The target was a polymerase nucleotidyl transferase domain-containing protein from Planctomycetota.

Target sequence: MATARRICLETVTDPRYEIFLFGSRARGHCDHGSDVDIGIAGPEPLPGGISHLLWLLTESDVPWRCQVVDFALVTDEAFRQHAHEGREIWRAAH

Starting nanobody: EVQLVESGGGVVQPGGSLRLSCVASRIPGPPELMAWYRQTPGNQRDWLATILLLGTTFYADSVKGRFTVSRDNAKNTVYLQMNSLRPEDTALYYCRDLILNYWGQGTLVTVSS

The predicted pose of the binder on its target:
């Protein structure tokens, strides 16, 4: 977990972007084999997309599969609201 | 350009089960975020469930425990397994790509005795 957080913070450096853990791991209802669901939320879609971040996470020593969602691209408020409940903030936007 | 086609709808008795399919085509890889919705006449489309690329799922409270979403990325297909069906589940069911904002045409599910 700490490695995934570090990679995200080092890769997405623009302070306008919030970075957080969501899904079962953030809610405390996960199995040890659960995926790591990472959310990114900023004023616009991340420049250059999320592909570089995903590559870094995949090539890392993180023992879990990591998924990244850029919430600027998500078009549904019900899903966005559900995903934001109980999330663990890794970096707040400012 | 993305095309989403739902199938598997039909008529079923209360307590029965159906499995819906949503096939995505004209897309370079598996759809990243897919969701299921339903709509009854005169109402807005209701979000039911979302599935992420690697299989993490989220459900609306109204269907949690009865509906299960899954995917087969080799077939670009997302499924909705509906169990313990009730008359109030009667609706037109849609899949939606939440990133590209495309909708399928819908498949009708009717639950009646």
């Amino acid at each position: 977990m700490a490695t995934a957080r570090r990679i995200c913070l080092e890769t997405v450096t623009d302070p306008r972007y919030e970075i957080f853990l969501f899904g079962s791991r953030a809610r405390g209802h996960c199995d040890h084999g659960s995926d790591v669901d990472i959310g990114i939320a900023g004023p616009e879609p991340l420049p250059g997309g999320i592909s570089h971040l995903l590559w870094l996470l995949t090539e890392s020593d993180v023992p879990w599969r990591c998924q990244v969602v850029d919430f600027a691209l998500v078009t549904d408020e019900a899903f966005r609201q559900h995903a934001h409940e109980g999330r663990e903030i890794w970096r707040a936007a400012h | 350009e993305v095309q989403l086609v739902e199938s598997g709808g039909g008529v079923v008795q209360p307590g029965g089960s159906l499995r819906l399919s949503c096939v995505a085509s004209r897309i370079p890889g598996p759809p990243e975020l897919m969701a299921w919705y339903r709509q009854t006449p005169g109402n807005q489309r209701d979000w039911l469930a979302t599935i992420l690329l690697l299989g993490t799922t989220f459900y609306a409270d109204s269907v949690k425990g009865r509906f299960t979403v899954s995917r087969d990325n080799a077939k670009n297909t997302v499924y909705l397994q509906m169990n313990s069906l009730r008359p109030e589940d009667t609706a037109l069911y849609y899949c939606r790509d939440l990133i590209l904002n495309y909708w399928g045409q819908g498949t009708l599910v009717t639950v009646s005795s």

All structures and binding effects described here were computed, not measured.

Round 1 changed the binder's L to F at position 33 and T to I at position 50. Both old residues lay against target F79, and L33 also touched target V69. Note that this pair was expected to weaken the complex severely. No reliable binding pose emerged. Extra bulk near F79 may have been the trouble, though neither mutation could be singled out.

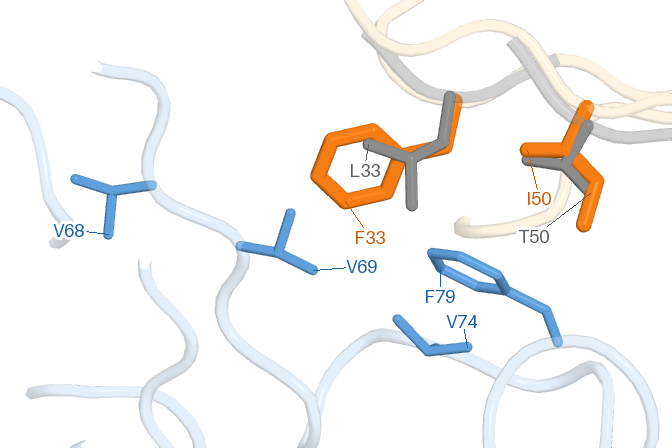
L to F at position 33 and T to I at position 50 near target V69 and F79, with old side chains gray, new ones orange and target residues blue. The close-ups each come from a single predicted structure, whose polar contacts are dashed; only those that persist from model to model count as bonds in the text.

Round 2, again from the starting design, tried T to R at position 50, where threonine met target F79. In summary, the prediction was a major setback. The variant could not be placed confidently, perhaps because a long, charged side chain suited this snug aromatic contact poorly.

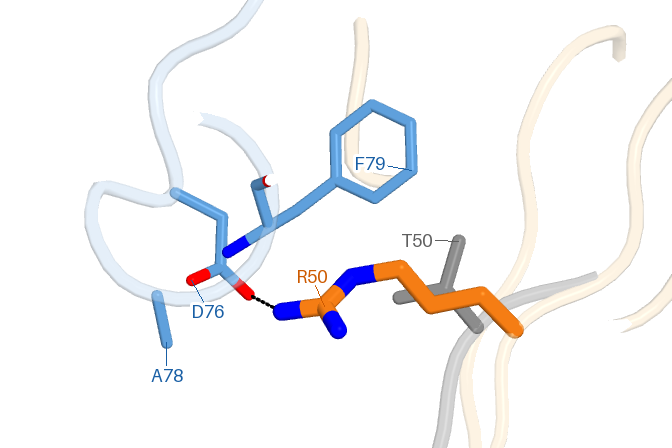
T to R at position 50, with target D76, A78 and F79.

Round 3 made F to D at position 58, whose ring rested on target F22, G23, F79 and H82. The result was modelled as a far looser binder than the starting design. Its pose was uncertain, but aspartate would plausibly both remove broad packing and put a charge against a largely nonpolar patch.

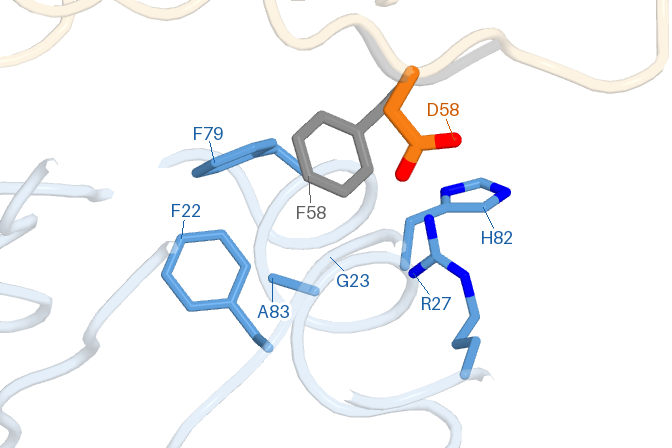
F to D at position 58, with target F22, G23, F79 and H82.

Round 4 introduced L to P at position 54. The leucine contacted target D35, R65 and Q67, and its backbone hydrogen-bonded to Q67. The model suggested much lower affinity and offered no dependable pose. Proline lacks a backbone NH and restricts loop shape, so it may have disrupted the pairing with Q67.

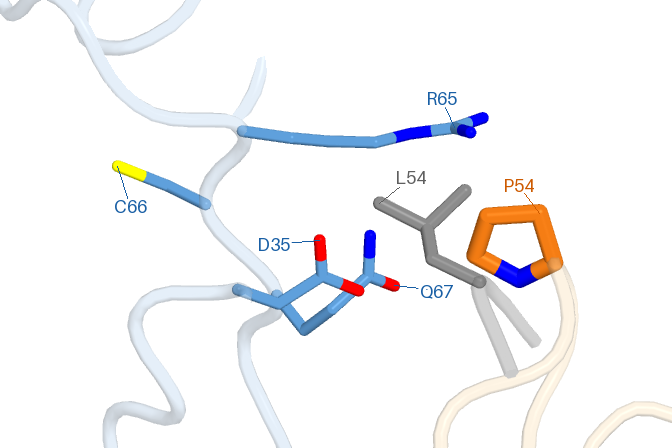
L to P at position 54, with target D35, R65 and Q67.

Round 5 swapped L to S at position 52, which sat against target F22, Q67 and V69. The predicted grip loosened sharply. No convincing complex was found, and serine was probably too small and polar to cover those hydrophobic side chains.

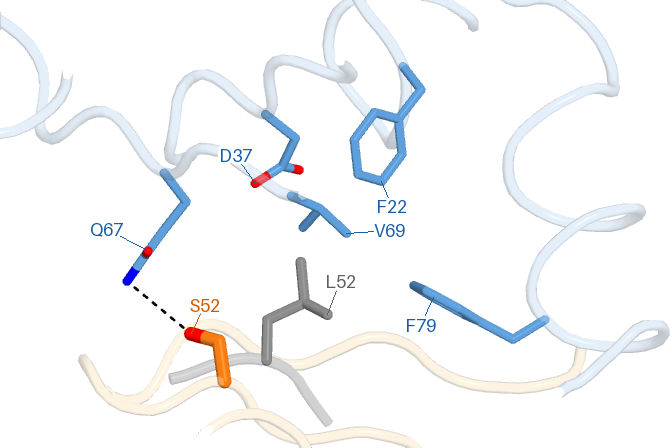
L to S at position 52, with target F22, Q67 and V69.

Round 6 tested L to Y at position 33, the contact with target V69 and F79. This mutation was expected to destabilize the complex greatly. As with phenylalanine in round 1, the pose was unresolved, suggesting that this site had little room for an aromatic ring.

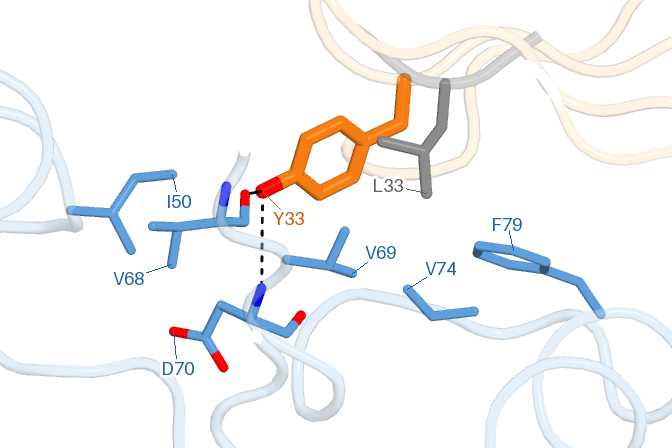
L to Y at position 33, with target V69, V74 and F79.

Round 7 changed R to P at position 96. The arginine formed a hydrogen bond with target T75 and a salt bridge with target D76. The computed verdict was a large step backward, with no trustworthy pose. Besides removing those interactions, proline may have distorted the backbone at the base of the binder's CDR3 loop.

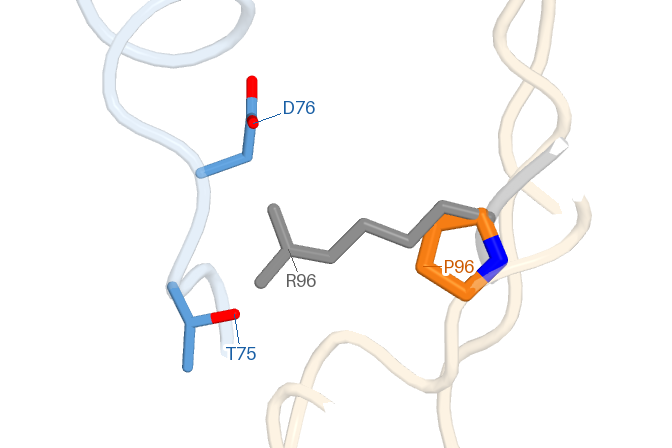
R to P at position 96, with target T75 and D76.

Round 8 tried R to N at position 96, replacing the same partner of target T75 and D76. This variant was predicted to be a tighter binder than the start and became the best design so far. N96 made no lasting target contact, while binder F58 gained packing against target R27. The contacts did not clearly explain why giving up a salt bridge helped, but the result hinted that proline's problem had been more than lost charge.

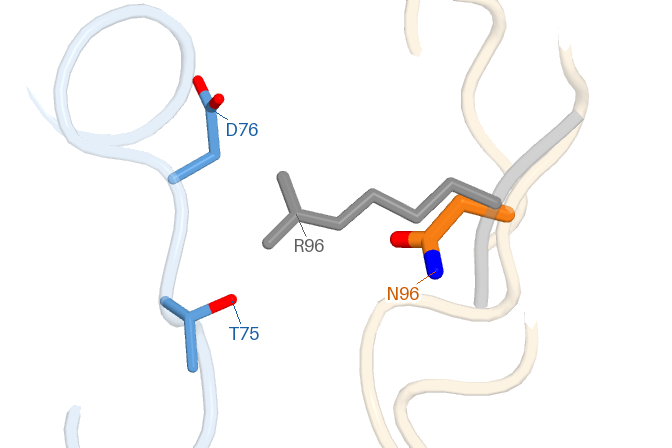
R to N at position 96, with target T75 and D76.

Round 9, with N96 carried forward, made L to I at position 98, another residue leaning on target F79. The model put affinity far below that of the best design so far and could not settle on a pose. Since the two side chains are similar in size and hydrophobicity, isoleucine's branching next to the backbone was the likely difficulty.

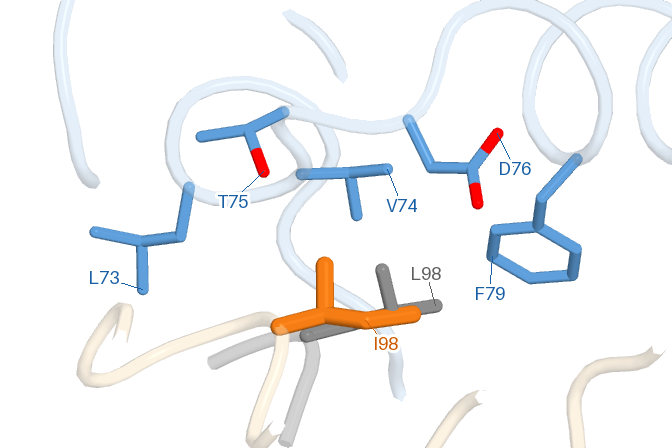
L to I at position 98, with target V74, D76 and F79.

Round 10 combined L to V at position 33 with L to F at position 53. L33 touched target V69 and F79, and the L53 backbone hydrogen-bonded to target Q67. The modelled grip loosened. V33 only grazed F79, while F53 kept the backbone bond. Binder L52 and L98 gained contacts with target V69 and D76 respectively, but binder F58 lost target R27. Thinner packing at F79 and R27 may have contributed, though the two mutations could not be separated.

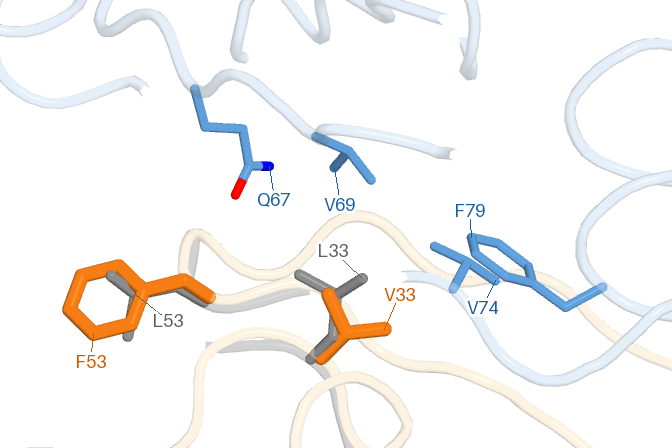
L to V at position 33 and L to F at position 53, with target Q67, V69 and F79.

Round 11 paired L to V at position 33 with I to L at position 99. L33 lay against target V69 and F79, and I99 against target L73. Together, the mutations were expected to strengthen the complex, and both joined N96 in the best design so far.

V33 lightly touched target Q67 and V69, and L99 brushed target V69, D70, L73 and V74. New backbone hydrogen bonds linked binder E32 to target Q67 and binder T57 to target R27, while binder L52 traded target Q67 for D37. The pair may have let the loops settle differently. Valine had also appeared in round 10, so its effect could have depended on its partner.

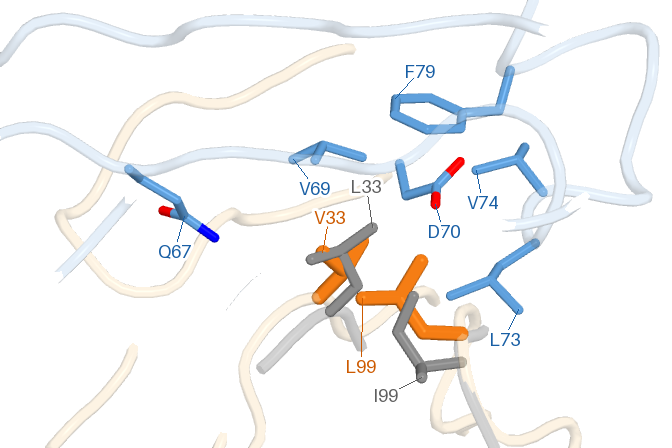
L to V at position 33 and I to L at position 99, with target Q67, V69, L73 and V74.

Round 12 made L to F at position 54 and N to S at position 101. L54 contacted target D35, R65 and Q67, with a backbone hydrogen bond to Q67, whereas N101 had no consistent target contact. In short, the pair was a predicted setback. F54 kept the packing but lost the hydrogen bond, and S101 still had no steady partner. Binder L99 settled against target L73, but binder T57 lost its bond to target R27. The missing backbone bonds were a plausible cause.

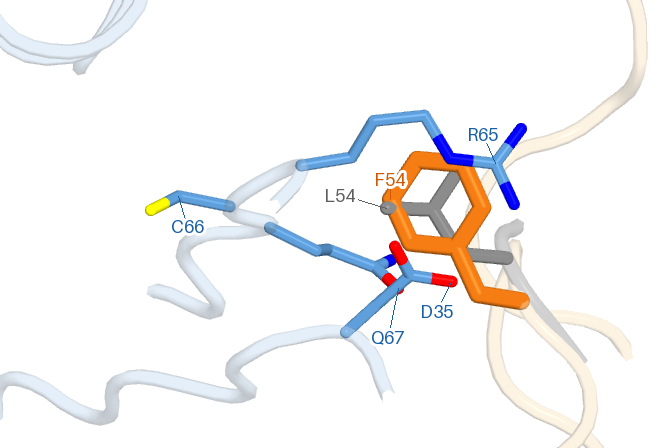
L to F at position 54, with target D35, R65 and Q67.

Round 13 changed L to H at position 54 and F to I at position 58. L54 sat against target D35, R65 and Q67, and F58 now covered target F22, G23, R27, F79 and A83. The variant was computed to bind far more loosely than the best design so far, and its placement was unreliable. Losing the ring at 58 would fit round 3, although the histidine could also have been responsible.

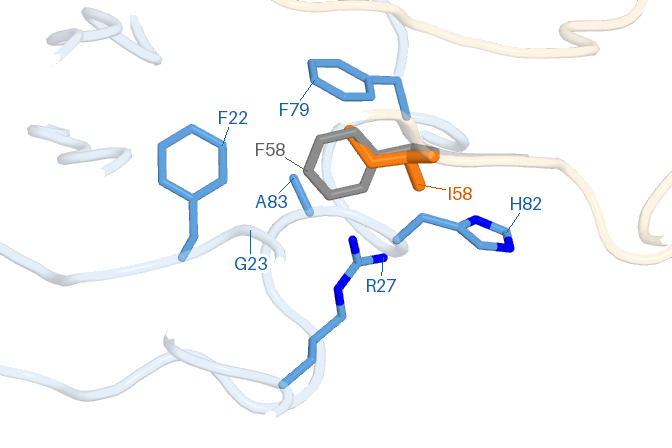
F to I at position 58, laid onto the earlier design's pose, with target F22, R27, F79 and A83.

Round 14 tested L to H at position 99, where leucine skimmed target V69, D70, L73 and V74. The model suggested a steep fall in affinity and gave no clear pose. Such light contacts hardly explained the size of the drop, though a polar ring may have been a poor match for this mostly aliphatic surface.

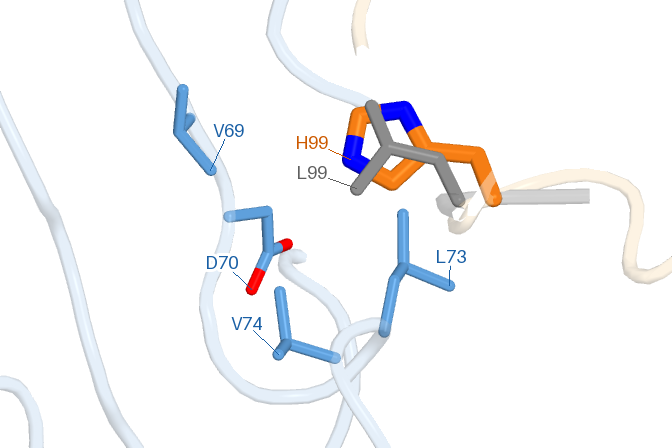
L to H at position 99, laid onto the earlier design's pose, with target V69, D70, L73 and V74.

Round 15 combined T to R at position 57 with F to Y at position 58. The T57 backbone bonded to target R27, and F58 lay on target F22, G23, R27, F79 and A83. The predicted grip slackened dramatically, leaving no credible pose. Arginine might have been repelled by R27, or the tyrosine hydroxyl might have lacked room, but neither was tested alone.

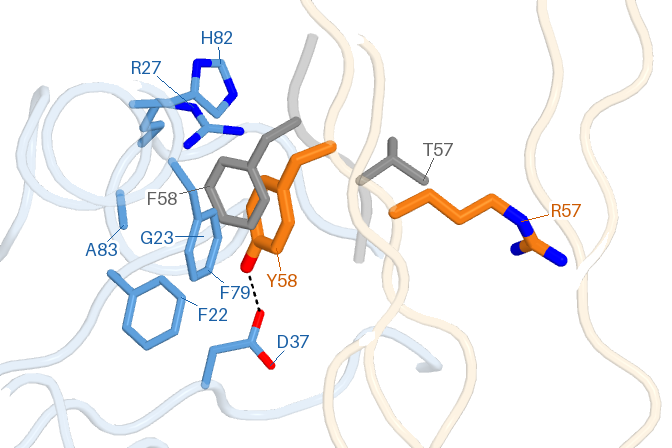
T to R at position 57 and F to Y at position 58, with target F22, R27 and F79.

Round 16 made N to R at position 96, where asparagine had no persistent target contact. This reversion was expected to strengthen the complex, and it was kept. R96 regained the hydrogen bond to target T75 and the salt bridge to target D76, which probably supplied the benefit. The preference was the opposite of that in round 8, suggesting that V33 and L99 had changed the setting in which arginine worked.

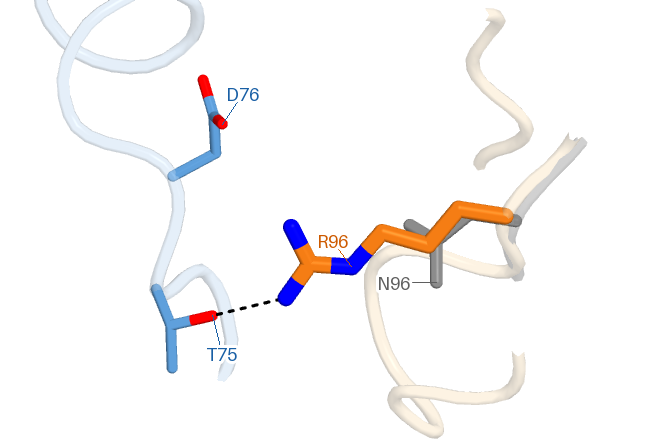
N to R at position 96, with target T75 and D76.

The best design overall was: EVQLVESGGGVVQPGGSLRLSCVASRIPGPPEVMAWYRQTPGNQRDWLATILLLGTTFYADSVKGRFTVSRDNAKNTVYLQMNSLRPEDTALYYCRDLLLNYWGQGTLVTVSS

It differed from the start only by L to V at position 33 and I to L at position 99. It was predicted to bind far better, with moderate confidence in the modelled interface.

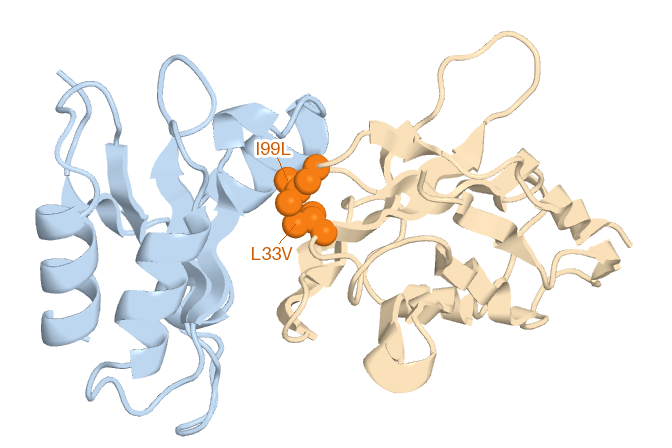
The final complex, with the target pale blue, the binder pale orange and the changed side chains, V33 and L99, as orange spheres.

Overall, the predictions favored a binder that surrounded the target's helical F79 with W47, T50, F58 and L98, and covered target F22 with L52 and F58. They preferred phenylalanine at 58, a small residue at 50 and leucine at 52, 54 and 98. Valine at 33 and leucine at 99 were favored as a pair.

Around that core, the preferred design made backbone hydrogen bonds from binder E32, L53 and L54 to target Q67 and from binder T57 to target R27. Binder T56 bonded to target D37, and binder Y37 and R96 held target D76, although arginine beat asparagine only once V33 and L99 were present.

The predictions argued against aromatic rings at binder position 33, charge at 50 or 58, polar replacements at 52 or 99, proline at 54 or 96, and even the modest change to isoleucine at 98.